# Tuning a minibinder against a PIN domain protein

The target is a PIN domain-containing protein from Bacillota, and the sequence used here may be just one domain of it. The binding site is mostly helical, with hydrophobic side chains among glutamates and polar residues, bordered by loops and strands.

Target sequence: MKIYFDMNIYNRVFDDQTQMRIRFESIAIDILFELIEKKKYELVWSFVLEYENSRNPFIERELNIISISTLCNEVIQPNDNIKLIAKDIVMKSNTKDKDALHLASAVYGGCKYFITCDDKFIKTVEKNRNHLKETIKNIKLYNPIDFLRKEMDIDVIE

Starting minibinder, 91 residues: DDDEERERRIEDFLRSPAGDEFLGQIKDNPKLSDEEKVRRLFPLSMYMFRRVSPDFFLSWLEERLPPDLYRKLLEYIEENIEELLRYYFGV

The predicted pose of the binder on its target:
Amino acid sequence: MKIYFDMNIYNRVFDDQTQMRIRFESIAIDILFELIEKKKYELVWSFVLEYENSRNPFIERELNIISISTLCNEVIQPNDNIKLIAKDIVMKSNTKDKDALHLASAVYGGCKYFITCDDKFIKTVEKNRNHLKETIKNIKLYNPIDFLRKEMDIDVIE
Amino acid sequence: DDDEERERRIEDFLRSPAGDEFLGQIKDNPKLSDEEKVRRLFPLSMYMFRRVSPDFFLSWLEERLPPDLYRKLLEYIEENIEELLRYYFGV
């Protein structure tokens, strides 16, 4: 199963860990990377992530995130289908172009999960899910904490 | 101008102890075979060739990688650079 991480997932572990919400998200993200290293999930990289990271204001973050991205099994390249999906997401949900392009890349790449710390983005997409159904199909959007809570229960049962 | 300053900042980072730690996440990972290390180092190198000079980055790696691993990386780069250029830069 393929997972797409939004850019804020990669950055979160470098953010101020004295804030408990950030710390809990960082712990969840560390667990996700362990599962990916154990081949439980396949992580994908993309042209959108590469561009955004190349503009990272912190050199240490840029380089460490590129190192982390080498865990990815696939790099989603730009193409016209991704652009069409992104335009449709913007039209149907009024999300920002960059956020829509990330989600469109994940959808085009066949990802089952889109993980982001941007809870407002998740809420906006889910509010418009009925209009987006054919565009984003069955992709599931989660905060990293919520992903582990739901998927850890499934793994325990099985 | 801004590109030159960013290049210098990357070089300074790589020369610092943080650079050694950065490389160590792949180089010193006991769970990775040399082949797996090369497959991780290759895309990292391709990225870094665009951010600093290839001569700088290859010299930096040669100073820090075991000689056998460095040689395997260079061989892999030679064998795969045409395919990866098509993949990243569209041909």

The structures and outcomes described here are a model's predictions, plausible but untested by experiment.

Initially, binder helix 1 surrounds target I59, helix 2 meets target L63, N64 and S67, and helix 3 spans target E50, E62, I66 and T70. Helix 5 reaches target V75. Each variant mutates the current lead, the best binder so far, and is compared with it.

## I10G/S16D

With I10G/S16D, predicted affinity falls sharply, and no reliable pose emerges. Binder I10 rests against target I59, while binder S16 lies in a loop without steady contact. Glycine removes that packing and tends to destabilize helices, making it the likelier cause.

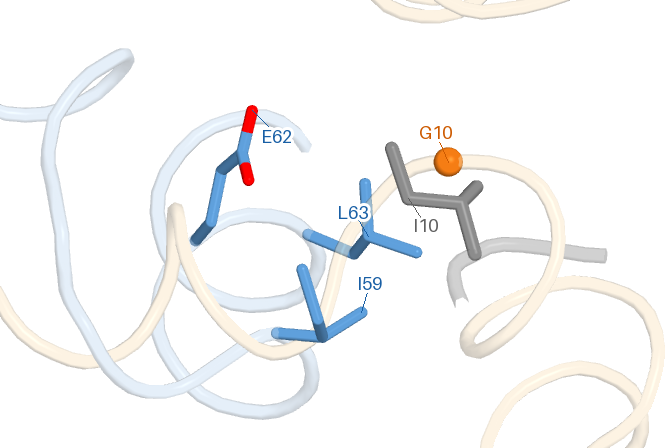
I10G laid onto the earlier design's pose, with the old side chain gray, the new residue orange and target I59, E62 and L63 blue. Only one of the repeated predictions is pictured each time, with dashes for its possible hydrogen bonds; a bond that most other predictions lack is treated as absent in the text.

## R9M/Y88F

Predicted binding is weaker for R9M/Y88F, and its placement is uncertain. Binder R9 touches target I59 and hydrogen-bonds to the target's P57 backbone, a bond methionine cannot donate. That may explain the decline, since binder Y88 has no consistent partner.

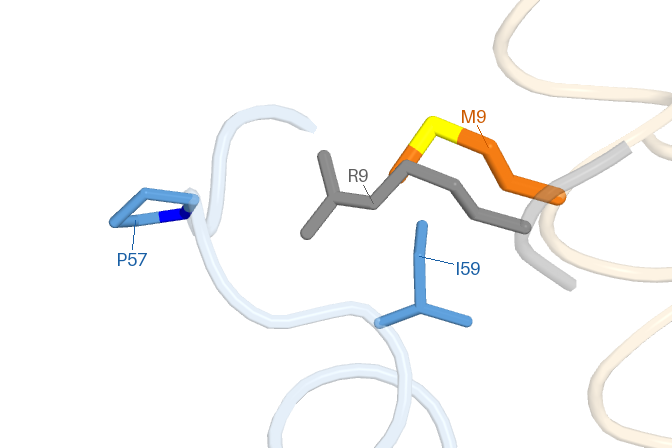
R9M near target P57 and I59.

## L44M/R50N

L44M/R50N leaves predicted affinity about the same. In helix 3, position 44 shifts from target I66 to S67, and asparagine gives up the salt bridge to target E50. Binder Y88 newly meets target V75, perhaps compensating. Neither mutation is kept.

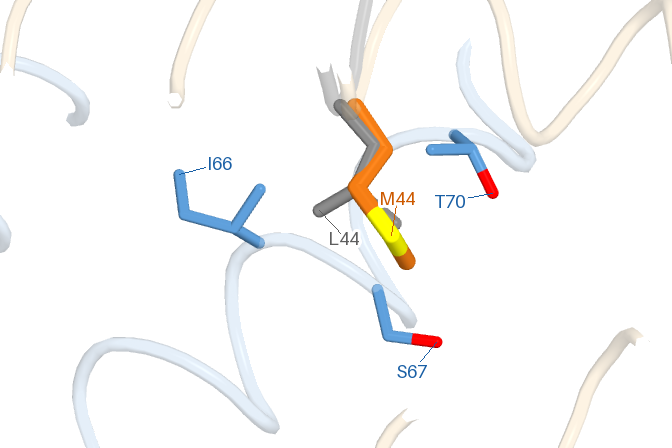
L44M beside target I66, S67 and T70.

## R9V/L14F

For R9V/L14F, predicted binding is much weaker, with no dependable pose. Valine cannot bond to the target's P57 backbone and suits helices poorly. Binder L14 only grazes target L63, so a larger ring might instead crowd the binder's own fold. Either could contribute.

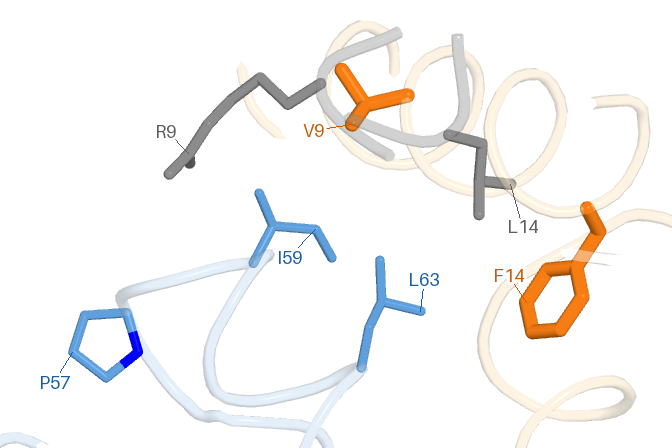
R9V and L14F with target P57, I59 and L63.

## M48F/R51I

M48F/R51I brings a large fall in predicted affinity and leaves the pose unresolved. Binder M48 lies against target L63, while binder R51 bonds to the target's S54 backbone and pairs with its E62. Isoleucine can do neither, and a rigid ring may fit poorly where methionine can flex.

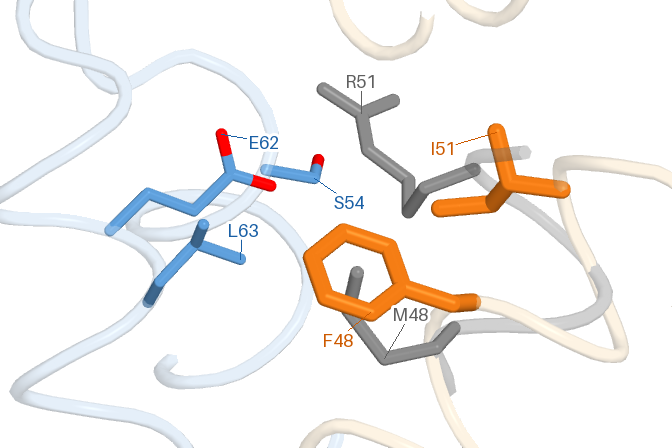
R51I and M48F with target S54, E62 and L63.

## R6L/Y47S

Predicted affinity falls steeply with R6L/Y47S, and the binder cannot be placed confidently. Binder R6 engages the target's N56 backbone, I59 and E62; binder Y47 covers target E50 and I66 and also bonds to E62. Losing two partners of that glutamate, plus aromatic packing, is a plausible cause. The starting design remains the current lead.

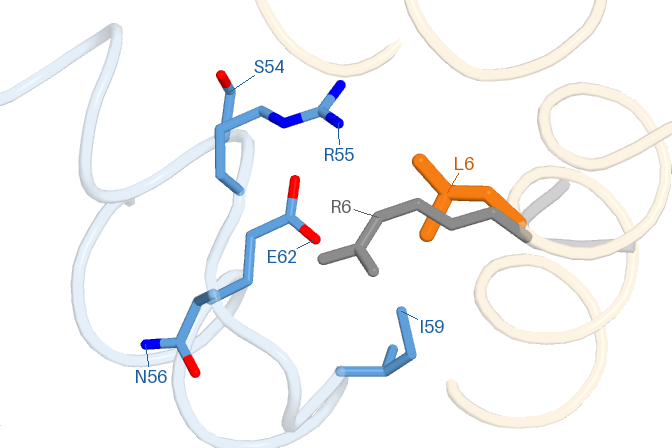
R6L laid onto the earlier design's pose, near target S54, N56, I59 and E62.

## F22S/Y88R

F22S/Y88R makes little difference to predicted binding and is set aside. In helix 2, F22 covers target L63, N64 and S67, whereas serine only brushes S67. Binder R88 gains a salt bridge to target E50, so a loss and a gain may cancel.

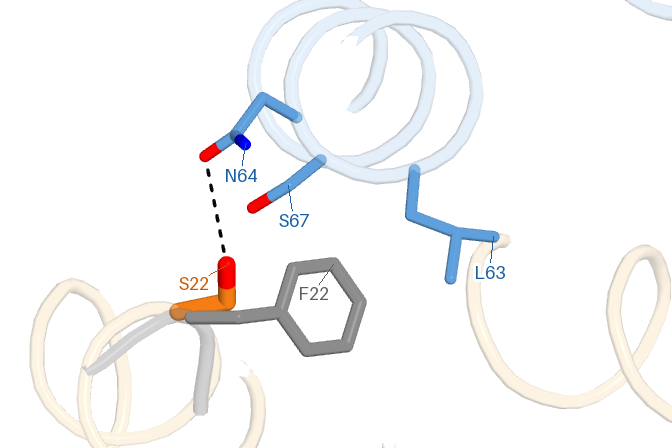
F22S facing target L63, N64 and S67.

## I26T/Y87I

Predicted affinity holds roughly steady with I26T/Y87I. Binder position 26 loses its faint contact with target S67 and T70, and position 87 leaves target V75. Binder R40 also loses its bond to target T70 and its contact with L71. These interactions appear dispensable here, and the current lead is unchanged.

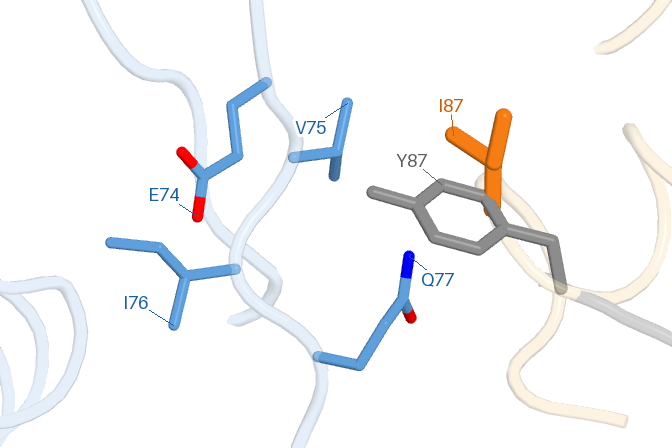
Y87I beside target E74, V75, I76 and Q77.

## F13Y/P43F

With F13Y/P43F, predicted affinity rises, and this variant becomes the current lead. Binder Y13 keeps the same target neighbors, I59, E60 and L63. In helix 3, proline touches only target T70, but phenylalanine also reaches W45, S69, C72 and V75. Covering this largely hydrophobic patch probably drives the gain, although the mutations are not tested separately.

Elsewhere, binder R39 gains hydrogen bonds to the target backbone at T70 and C72, and binder Q25 bonds to target S67. Binder R40 and R51 lose their bonds to target T70 and S54, respectively.

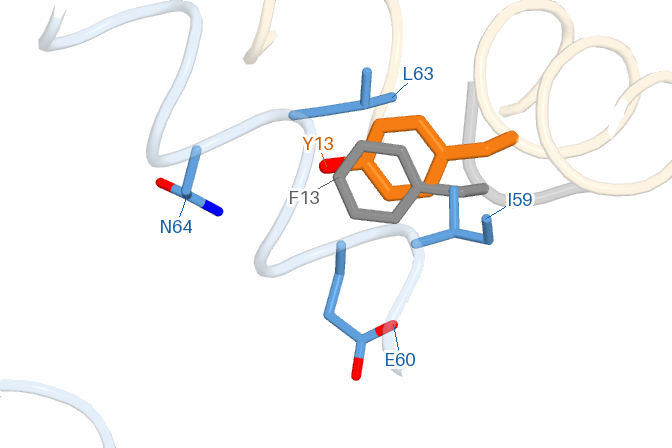
F13Y among target I59, E60, L63 and N64.

## E7R/K31R

Predicted binding is essentially unchanged by E7R/K31R, which is not retained. Binder position 7 has no steady contact either way. Loop position 31, previously unengaged, forms salt bridges with target E34 and E37. Such pairs often yield little when water competes for the charges.

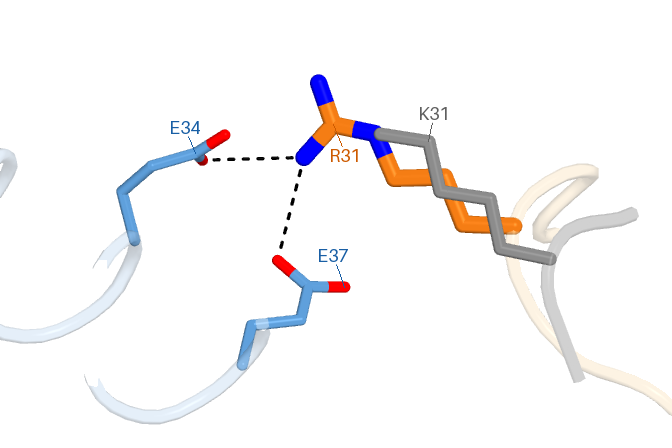
K31R near target E34 and E37.

## R40Q/Y47N

R40Q/Y47N weakens predicted binding and is dropped. Binder Q40 hydrogen-bonds to target T70 but loses arginine's contact with L71. Binder N47 retains only target I66, giving up tyrosine's packing against E50 and E62 and its bonds to N53 and E62. The smaller side chain probably leaves too much surface uncovered.

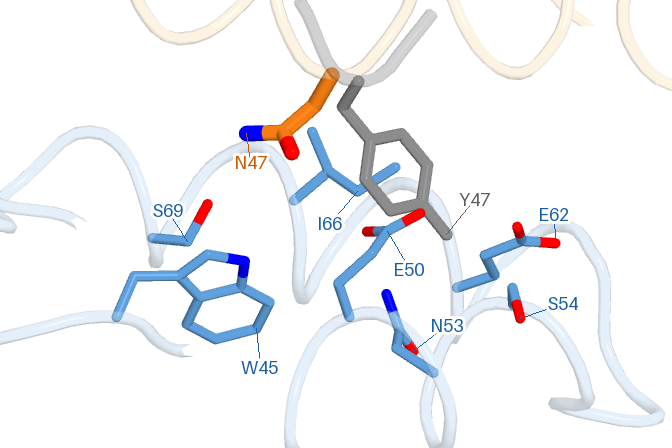
Y47N with target E50, N53, E62, I66 and their neighbors.

## Q25K/Y47F

Predicted binding is much stronger with Q25K/Y47F, and both mutations carry forward. Binder position 25 switches its hydrogen bond from target S67 to N64. Without its hydroxyl, the ring at binder position 47 leaves target E50, N53 and E62, keeps I66, and reaches W45, S69, T70, C72 and V75. Binder F43 cedes target W45 and S69, while binder R40 gains bonds to target T70 and the S67 backbone.

The hydroxyl may have tethered the ring to polar partners, away from a better hydrophobic seat, though K25 could share the credit.

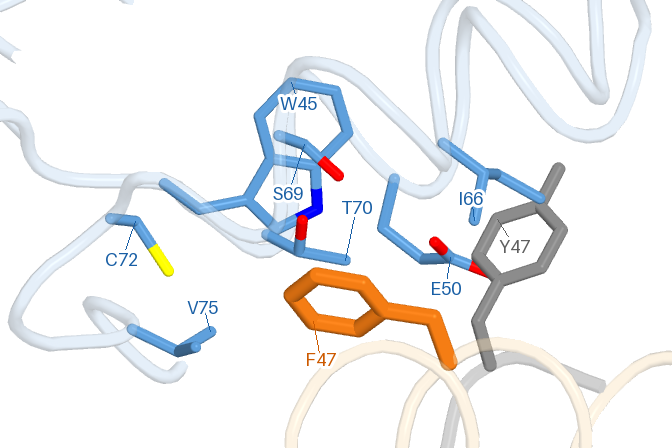
Y47F with target W45, E50, I66, S69, T70, C72 and V75.

## K31R/I81R

K31R/I81R raises predicted affinity and becomes the current lead. Binder R31 pairs with target E37, where lysine had no steady partner; position 81, in helix 5, has no stable target contact before or after. Because K31R brought no gain alongside E7R in an earlier lead, the contacts alone do not explain this result.

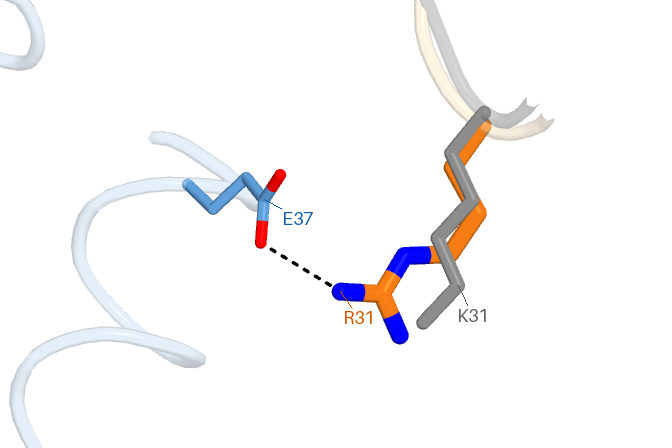
K31R beside target E37.

## F22I/R50K

Predicted affinity barely moves with F22I/R50K, so neither mutation is adopted. Binder I22 keeps target L63 but loses S67, and lysine reduces the salt bridge with target E50 to a glancing contact. A new hydrogen bond from binder N29 to target E37 may offset this.

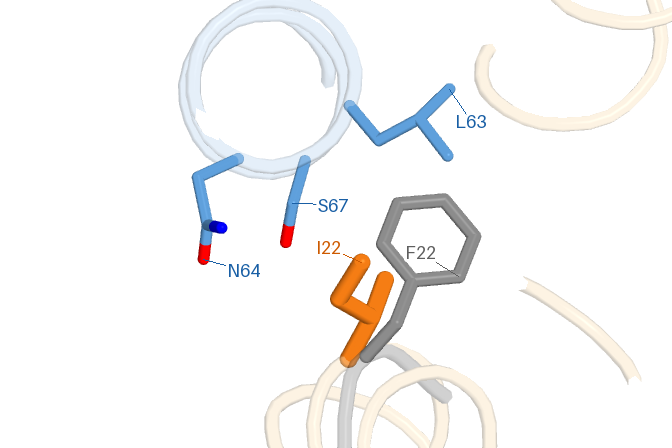
F22I near target L63, N64 and S67.

## F22I/P66S

F22I/P66S gives similar predicted binding, and the current lead stands. Binder I22 touches target L63 and N64 in place of L63 and S67, while binder loop position 66 stays unengaged. Position 22 seems not to need an aromatic ring.

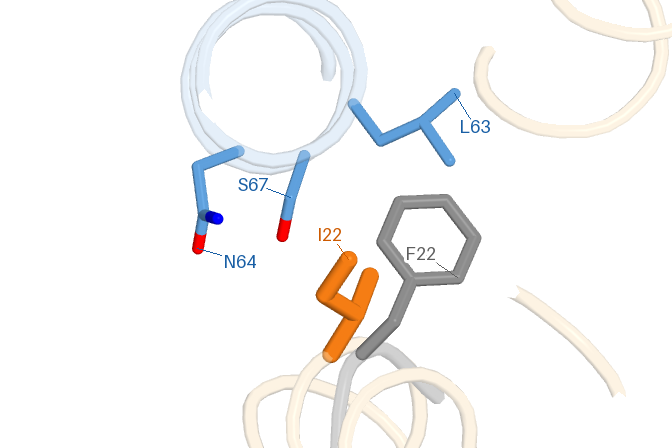
F22I facing target L63, N64 and S67.

## F47Q/Y87K

With F47Q/Y87K, predicted affinity falls. Binder Q47 keeps target I66 but loses W45, S69, C72 and V75, although binder F43 reclaims W45 and S69. Binder K87 only skims target N73, V75 and Q77, and target E50 loses its links to binder positions 87 and 50. Since replacing Y87 was tolerated earlier, losing the F47 ring is the likelier cause.

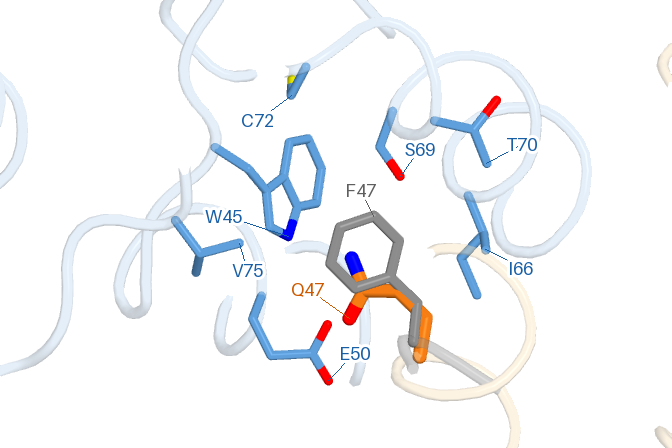
F47Q with target W45, E50, I66, S69, T70, C72 and V75.

## The final design and what the target wants

The best design carries F13Y/Q25K/K31R/P43F/Y47F/I81R. Its predicted binding is much stronger than the starting design's, and its interface is modelled with confidence.

Final sequence: DDDEERERRIEDYLRSPAGDEFLGKIKDNPRLSDEEKVRRLFFLSMFMFRRVSPDFFLSWLEERLPPDLYRKLLEYIEENREELLRYYFGV

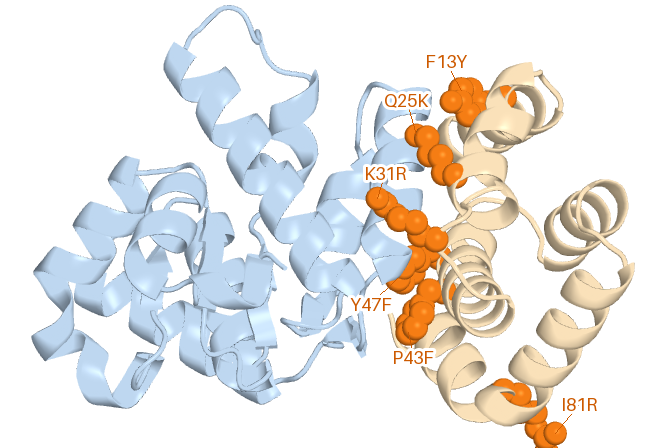
The final complex, with the target pale blue, the binder pale orange and side chains that differ from the start as orange spheres.

The predictions favor phenylalanines at binder positions 43 and 47, covering the target patch of W45, I66, S69, T70, C72 and V75. They also favor keeping hydrophobic packing around target I59 and L63, supplied by binder I10, M48 and an aromatic residue at 13. Around these patches, the favored design retains arginines at 6 and 51 for target E62, and at 9 beside target I59.

Binder positions 22, 50 and 87 appear more forgiving, and extra salt bridges do not reliably raise predicted affinity. The predictions argue against small or polar nonaromatic residues at 47, glycine at 10, and replacing R6, R9 or R51 with hydrophobic side chains. Because mutations come in pairs throughout, each single-position preference remains an inference.